# An antibody Fv against a LytTR domain protein

The target is a LytTR family DNA-binding domain-containing protein from an unclassified Chitinophaga.

Target sequence: MNDILFVEAMENYAAIHVPDRKIITHLTLKMLQEHLPATSFVQPHKSYLVAIDKINSIEGNTLYVGAFQIPVSKYQKEETLQRILHNRFLKR

Starting Fv, numbered sequentially along each chain: VH: QVQLQQSGPELEKPGASVKISCKASGYTFDDYAINWVKQSHGKSLEWIGLIYADSGDTSYNQKFRGKATLTVDKSSSTAYMDLLSLTSEDSAVYFCARGPPPQGPLAYWGSGTPVTVSS VL: DIELTQSPAIMSASPGEKVTMTCSASSSIYDVHWYQQKSGTSPKRWIYDTSLLASGVPGRFSGSGSGNSYSLTISSVEAEDDATYYCQQNYSQPWTFGSGTKVEIK

Predicted starting complex, target first:
């Protein structure tokens, strides 16, 4: 749980990325969201769940999580930015 | 069901430009990136870059910066690649391919667009 | 750039033989993906995430490996397996492909 960097939905499975490896599951992103802390994860794109505290930076429509580049859909961008700002600067 | 239909073969002179199209159907175009891959005759595949259909943001293999330009037209669900300043080294088959963005394996491929650059 | 070296470049096999091909990465990576390409056609996703078979791929195919070294094995080749197999990494951009292993079935 605490090691999760991000989750990526593939058409037939989800990949849970942790440091140095990934875990394959048949659970959907929606089912994984129900089991993950809602305050700790953001969905910047319908195919991705990202641990907020693992985001290195945002540039344009891209989140950088370690070496990975995660897209931010235009429909989710404002909410994604607000979630990141609240987590990092307003969370006390 | 998922189909990527590419434009037909091109024969061009050195120094010209060409624009290759890749029309997507059978899925929501905005949800995926389109990747472009070059295959020279008798050689391996080279990743050119990708474009996110939603935002139009691109990522390029440095080898192809200045050679290839990727664009999308969301209203027609079509991705484009422009190849500039053609030389004989640009003669190849060019594929568009879709994978789960951005790190997924390329699950669906177009039929390929041959480009021949004559002397 | 991470270079993927495939070996052998070409191999021949008779139906029923076991074949194994390798893909070596110039630095450690997460996974490789394998594509099958028959002459005159587009590549097809064959094995992804090192060991997962794409839809419709026969069970005689398997993939394994980690770090720098990966392999694709066909437990008992059939005539339809005559193709070129490419490995690919998408761990570090630019994403790269191996040069291919051509399997010829006698």
């Amino acid at each position: 749980m605490n090691d999760i960097l991000f989750v990526e939905a593939m058409e037939n499975y989800a990949a849970i990325h942790v440091p140095d490896r990934k875990i394959i599951t048949h659970l959907t992103l929606k089912m994984l969201q129900e089991h993950l802390p809602a305050t700790s994860f953001v969905q910047p794109h319908k195919s991705y769940l990202v641990a907020i505290d693992k985001i290195n930076s945002i540039e344009g429509n891209t989140l950088y999580v370690g070496a990975f580049q995660i897209p931010v859909s235009k429909y989710q961008k404002e909410e994604t930015l607000q979630r990141i700002l609240h987590n990092r600067f307003l969370k006390r | 069901q998922v189909q990527l239909q590419q434009s037909g073969p091109e024969l061009e002179k050195p120094g010209a430009s060409v624009k290759i199209s890749c029309k997507a159907s059978g899925y929501t175009f905005d949800d995926y990136a389109i990747n472009w891959v070059k295959q020279s005759h008798g050689k391996s595949l080279e990743w050119i870059g990708l474009i996110y259909a939603d935002s139009g943001d691109t990522s390029y293999n440095q080898k192809f910066r200045g050679k290839a330009t990727l664009t999308v037209d969301k209203s027609s669900s079509t991705a484009y690649m422009d190849l500039l300043s053609l030389t004989s080294e640009d003669s190849a088959v060019y594929f568009c391919a879709r994978g789960p963005p951005p790190q997924g394996p390329l699950a669906y491929w177009g039929s390929g667009t041959p480009v021949t650059v004559s002397s | 750039d991470i270079e993927l070296t495939q070996s052998p470049a070409i191999m021949s096999a008779s139906p029923g033989e076991k074949v194994t091909m390798t893909c070596s990465a110039s630095s450690s990576i997460y996974d490789v993906h394998w594509y099958q390409q028959k002459s005159g056609t587009s590549p097809k996703r064959w094995i992804y995430d090192t060991s997962l078979l794409a839809s419709g791929v026969p069970g005689r195919f398997s993939g394994s490996g980690s770090g720098n070294s990966y392999s694709l094995t066909i437990s008992s080749v059939e005539a339809e397996d005559d193709a070129t197999y490419y490995c690919q990494q998408n761990y570090s951009q630019p994403w790269t492909f191996g040069s291919g292993t051509k399997v010829e079935i006698k």

All structures and binding outcomes here are computed predictions, not measurements.

## The light-chain loops and heavy CDR-H2

Problem 1. Is light Y30->L predicted to be a gain-of-affinity replacement?

Solution. No, predicted affinity falls. In CDR-L1, Y30 rests against target D20 and F68 and hydrogen-bonds to the D20 backbone. The leucine candidate cannot be placed reliably on the target, so its contacts offer no explanation.

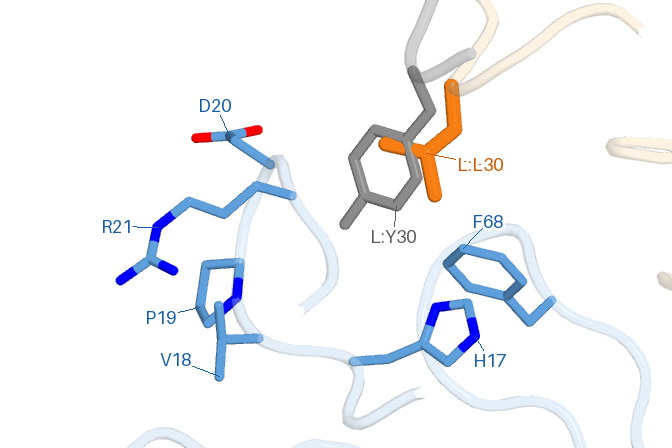
Light Y30->L, with the old side chain gray, the new one orange, and target residues, including D20, R21 and F68, blue. Each close-up shows one of several predicted models, with close polar atoms joined by dashes; the discussion ignores those that don't recur across predictions.

Problem 2. If the binder carried heavy Y52->I and light L52->F, would its modelled binding get stronger?

Solution. No, it is predicted to weaken. Originally, heavy Y52 in CDR-H2 touches target P71, and light L52 in CDR-L2 touches target I24. The new complex is too uncertain to interpret, and neither replacement can be blamed individually.

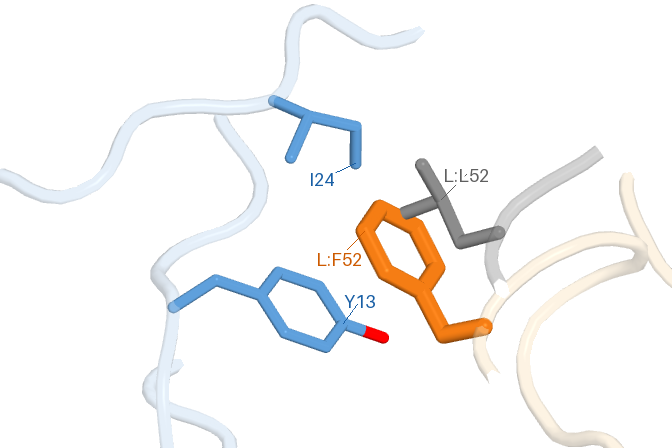
Light L52->F beside target Y13 and I24.

Problem 3. Does light Q93->R improve predicted binding?

Solution. Yes, and this candidate becomes the working design. The CDR-L3 glutamine only grazes target Q69, whereas arginine lies against it and forms a hydrogen bond, probably thanks to its longer reach. Several heavy-chain contacts also shift, with both gains and losses.

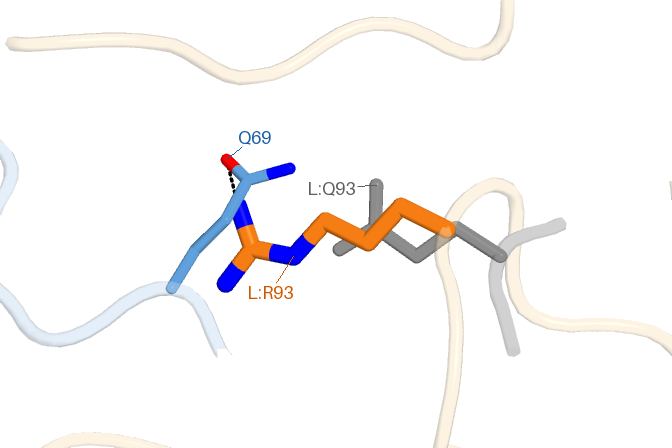
Light Q93->R beside target Q69.

## CDR-H3 and the light chain around target K22

Problem 4. If heavy P101->S and light Y30->L were adopted, would they be worth keeping?

Solution. Yes, predicted binding improves greatly, and both are kept. In CDR-H3, serine trades proline's backbone hydrogen bond to target S47 for packing and a hydrogen bond with target E8, whose carboxylate suits a hydroxyl. Light L30 still touches target D20, R21 and F68, but gives up tyrosine's contact with H17 and its bonds to the V18 and D20 backbones. Elsewhere, heavy D54 regains a bond to the target K74 backbone.

Leucine alone fares worse in the starting design, which points toward serine, but the background differs and neither replacement is isolated here.

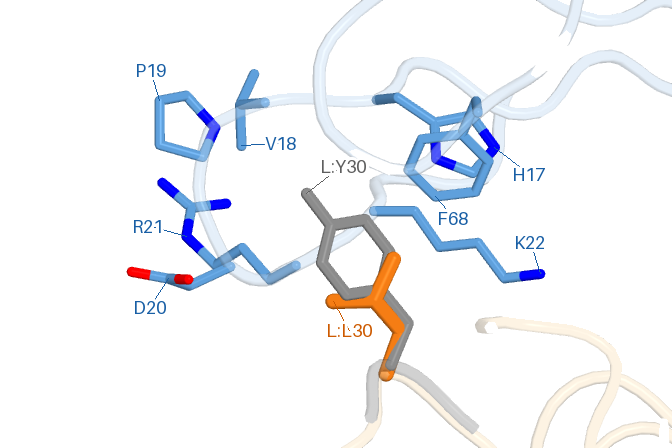
Light Y30->L near target H17, D20, R21 and F68.

Problem 5. Which direction does predicted affinity move with light D49->W?

Solution. Downward. This CDR-L2 aspartate hydrogen-bonds to target Y13 and forms a salt bridge with target K22. Tryptophan instead spreads over target M10, A14, A15 and I24, while heavy R98 and Y108 let go of target E11. The added nonpolar contact apparently cannot repay the lost polar pairings.

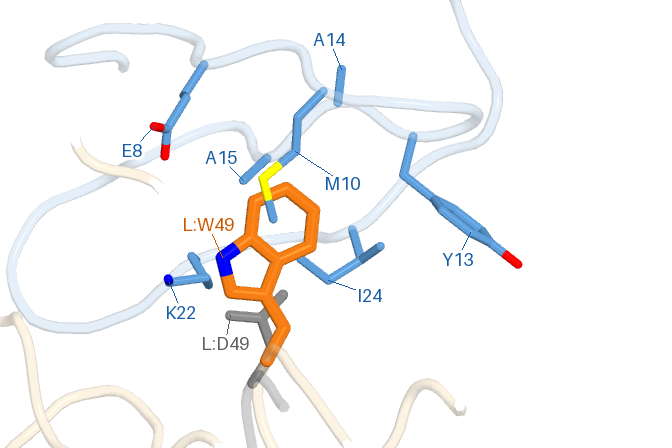
Light D49->W among target M10, Y13, A14, A15, K22 and I24.

Problem 6. How do heavy S101->A and light D31->Y alter recognition of the target?

Solution. Modelled recognition worsens. Alanine still touches target E8 but has no hydroxyl to bond with it. Tyrosine leans on target K22 but lacks the charge for aspartate's salt bridge. Either loss could be responsible.

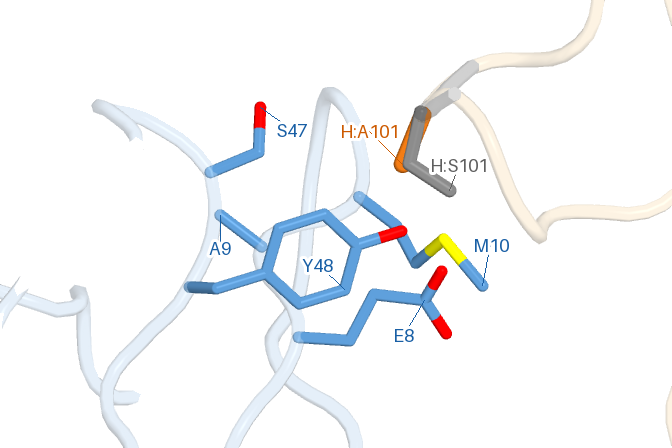
Heavy S101->A near target E8, A9 and Y48.

Problem 7. Are heavy D54->G and S101->N together predicted to raise affinity?

Solution. No, predicted affinity drops sharply. Glycine loses aspartate's hold on target K74 and finds no lasting partner. Asparagine bonds to target E8, Y48 and the A9 backbone, while light R45 replaces heavy R98 in pairing with target E11. Asparagine's extra bonds do not rescue the pair, though this candidate cannot apportion the blame.

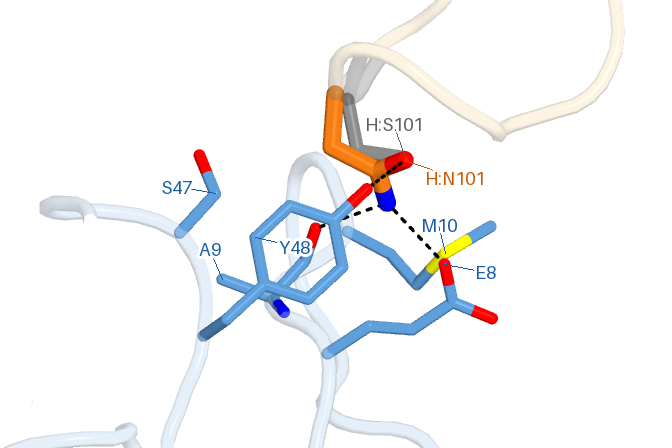
Heavy S101->N near target E8, A9 and Y48.

Problem 8. If the binder carried light D31->P, would its modelled binding get stronger?

Solution. No, it is expected to weaken. Proline touches target K22 without forming a salt bridge, and light L30 slips off target F68. Tyrosine at this position shows the same pattern, suggesting that the negative charge matters, although proline may also constrain the loop.

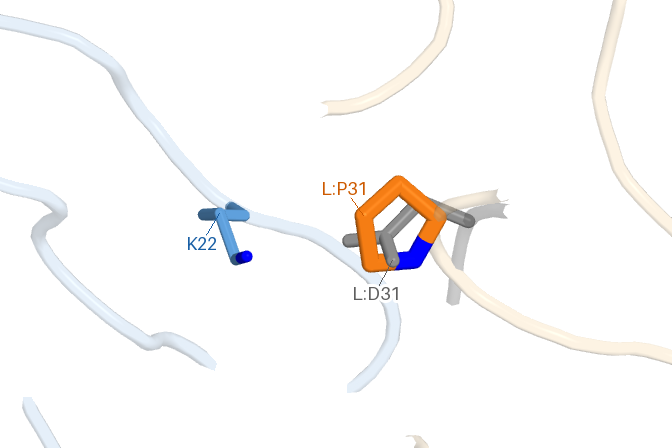
Light D31->P beside target K22.

## The heavy-chain loops along target N61 to K74

Problem 9. Does heavy D54->Y improve predicted binding?

Solution. No, it makes predicted binding worse. The CDR-H2 aspartate sits against target K74, a helix residue, and bonds to its backbone. Tyrosine instead contacts target N61, V72 and S73, bonding to the backbones of the first two. The wider footprint seems a poor exchange for the K74 interaction.

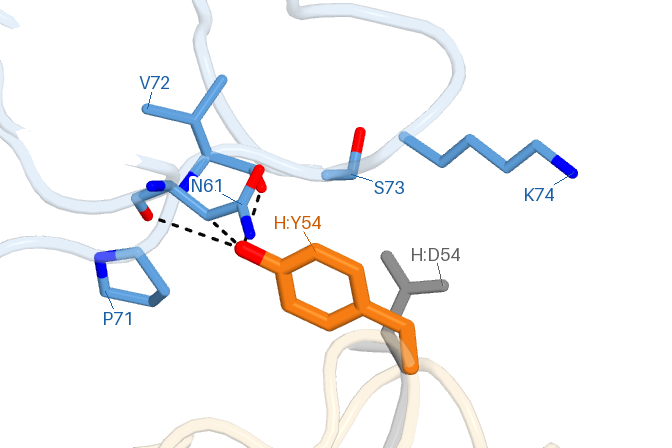
Heavy D54->Y among target N61, V72, S73 and K74.

Problem 10. If heavy D54->P were adopted, would it be worth keeping?

Solution. No, predicted binding declines steeply. Proline only brushes target K74, and its side chain cannot accept a hydrogen bond. Unlike tyrosine, it gains nothing in return, which may explain the larger penalty.

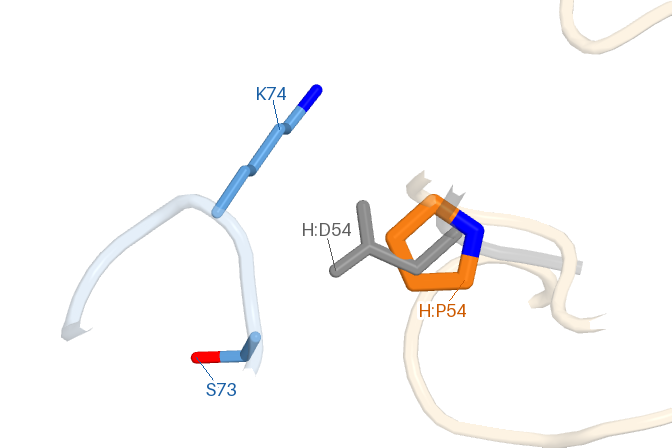
Heavy D54->P beside target S73 and K74.

Problem 11. Which direction does predicted affinity move with heavy S55->T and Q103->M?

Solution. Upward, and both join the working design. Threonine, with its extra methyl group, settles against target N61, which serine hardly reaches. Methionine keeps the backbone hydrogen bond to target Y48, drops glutamine's bond to the target Q69 backbone, and nestles among target F6, Y48, F68 and I70. A flexible nonpolar side chain plausibly suits this largely aromatic patch, but the gain belongs to the pair.

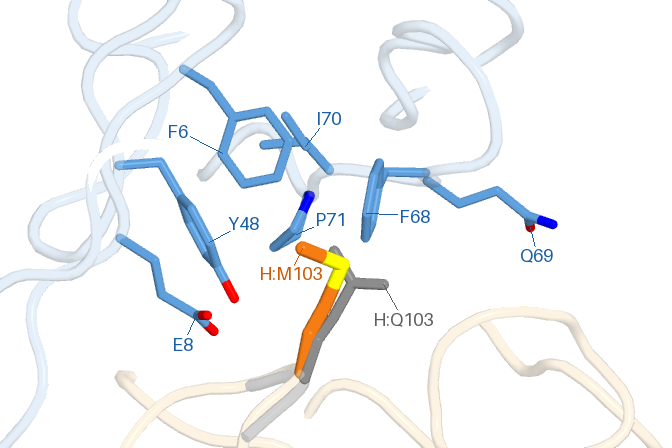
Heavy Q103->M among target F6, Y48, F68, Q69 and I70.

Problem 12. How does heavy D54->W alter recognition of the target?

Solution. Predicted recognition worsens. Tryptophan leaves target K74 to lie against H45, P71 and S73 and bond to the V72 backbone. Heavy T55 also loses its packing with target N61. As with tyrosine, a large ring appears to serve less well than the small acid.

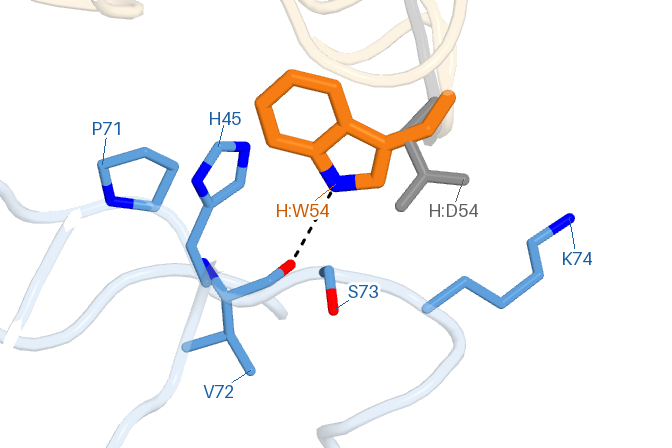
Heavy D54->W among target H45, P71, V72, S73 and K74.

## CDR-L3 and the contacts around target E8 to Y13

Problem 13. Are heavy R98->M and light R93->Y together predicted to raise affinity?

Solution. No, they greatly reduce predicted affinity. Methionine forfeits the salt bridge to target E11 and makes no stable contact, and heavy Y108 stops packing against E11 too. Tyrosine stays beside target Q69 without arginine's hydrogen bond. Both polar losses may contribute, but their costs cannot be separated.

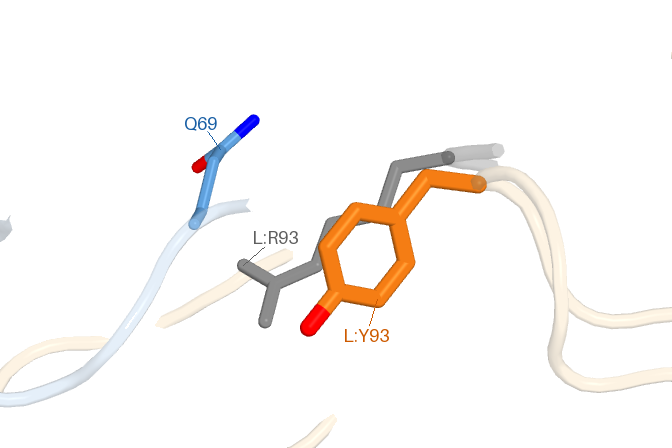
Light R93->Y beside target Q69.

Problem 14. If the binder carried light Y48->L, would its modelled binding get stronger?

Solution. No, it is predicted to stay about the same, so the working design keeps tyrosine. This framework ring rests on target Y13, which leucine scarcely touches, while heavy M103 and G104 gain backbone bonds to target E8. Those gains may offset the loss. Target E11 also switches from heavy R98 to light R45, so that exchange need not be costly.

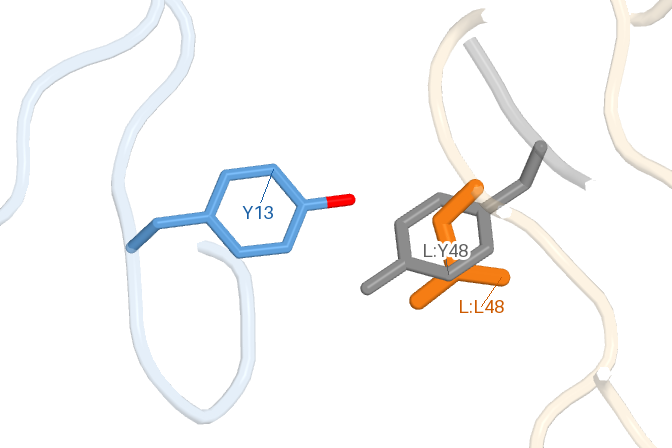
Light Y48->L beside target Y13.

Problem 15. Does light N90->R improve predicted binding?

Solution. No, it is roughly neutral in the model and is not kept. Neither side chain makes lasting contact with the target from this CDR-L3 position, so the added charge presumably has no partner there.

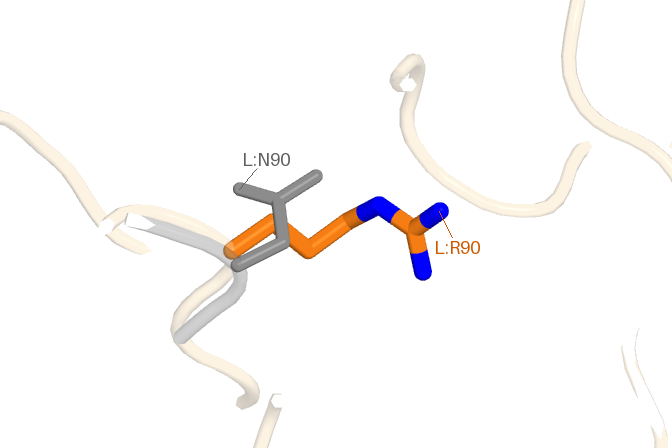
Light N90->R, with no target residue close enough to draw.

Problem 16. If heavy D54->W and S101->N were adopted, would they be worth keeping?

Solution. No, predicted binding declines greatly. Tryptophan again abandons target K74 for H45, P71, V72 and S73. Asparagine keeps a bond to target E8 and adds others to Y48 and the A9 backbone, while target E11 loses its heavy R98 bridge and heavy Y108 packing. The pair fares worse than tryptophan alone, so asparagine appears harmful here, perhaps because its extra bulk shifts CDR-H3.

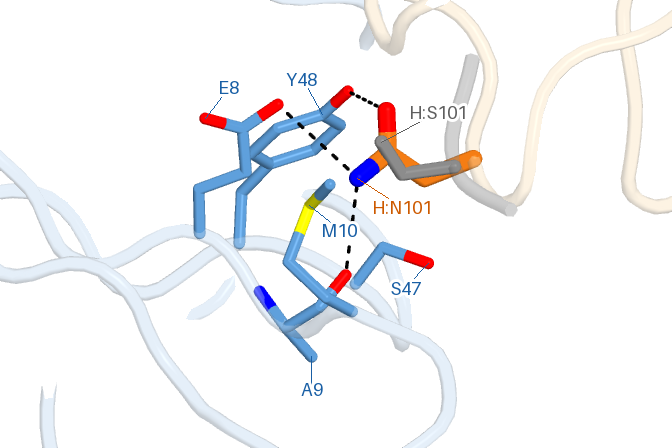
Heavy S101->N near target E8, A9, M10, S47 and Y48.

## The whole interface

The best design is candidate 11, carrying heavy S55->T, P101->S and Q103->M with light Y30->L and Q93->R. It is predicted to bind far better than the starting design, and its interface is modelled with confidence.

Final sequence: VH: QVQLQQSGPELEKPGASVKISCKASGYTFDDYAINWVKQSHGKSLEWIGLIYADTGDTSYNQKFRGKATLTVDKSSSTAYMDLLSLTSEDSAVYFCARGPSPMGPLAYWGSGTPVTVSS VL: DIELTQSPAIMSASPGEKVTMTCSASSSILDVHWYQQKSGTSPKRWIYDTSLLASGVPGRFSGSGSGNSYSLTISSVEAEDDATYYCQQNYSRPWTFGSGTKVEIK

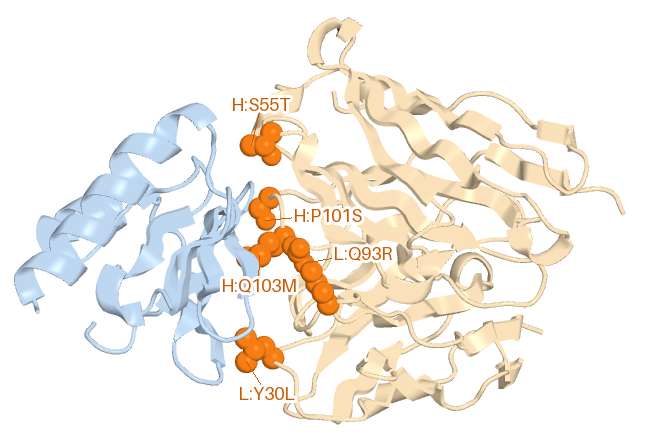
The final complex, with the target pale blue, the binder pale orange and side chains that differ from the start as orange spheres.

On the heavy chain, the predictions favor aspartate at 54 against the target K74 backbone and a small hydroxyl at 101 against target E8. With evidence only from paired replacements, they also favor methionine at 103 among target F6, Y48, F68 and I70, threonine at 55 beside target N61, and arginine at 98 facing target E11.

On the light chain, they favor acids at 31 and 49 around target K22, and arginine at 93 reaching target Q69. Leucine at 30 is supported only in a design that also has heavy S101 and light R93. Light positions 48 and 90 tolerate the replacements tried, without benefit.

The predictions argue against large rings at heavy 54 or light 49, proline at heavy 54 or light 31, and probably asparagine at heavy 101. At these polar sites, they favor a compact, well-matched side chain over one that simply touches more of the target.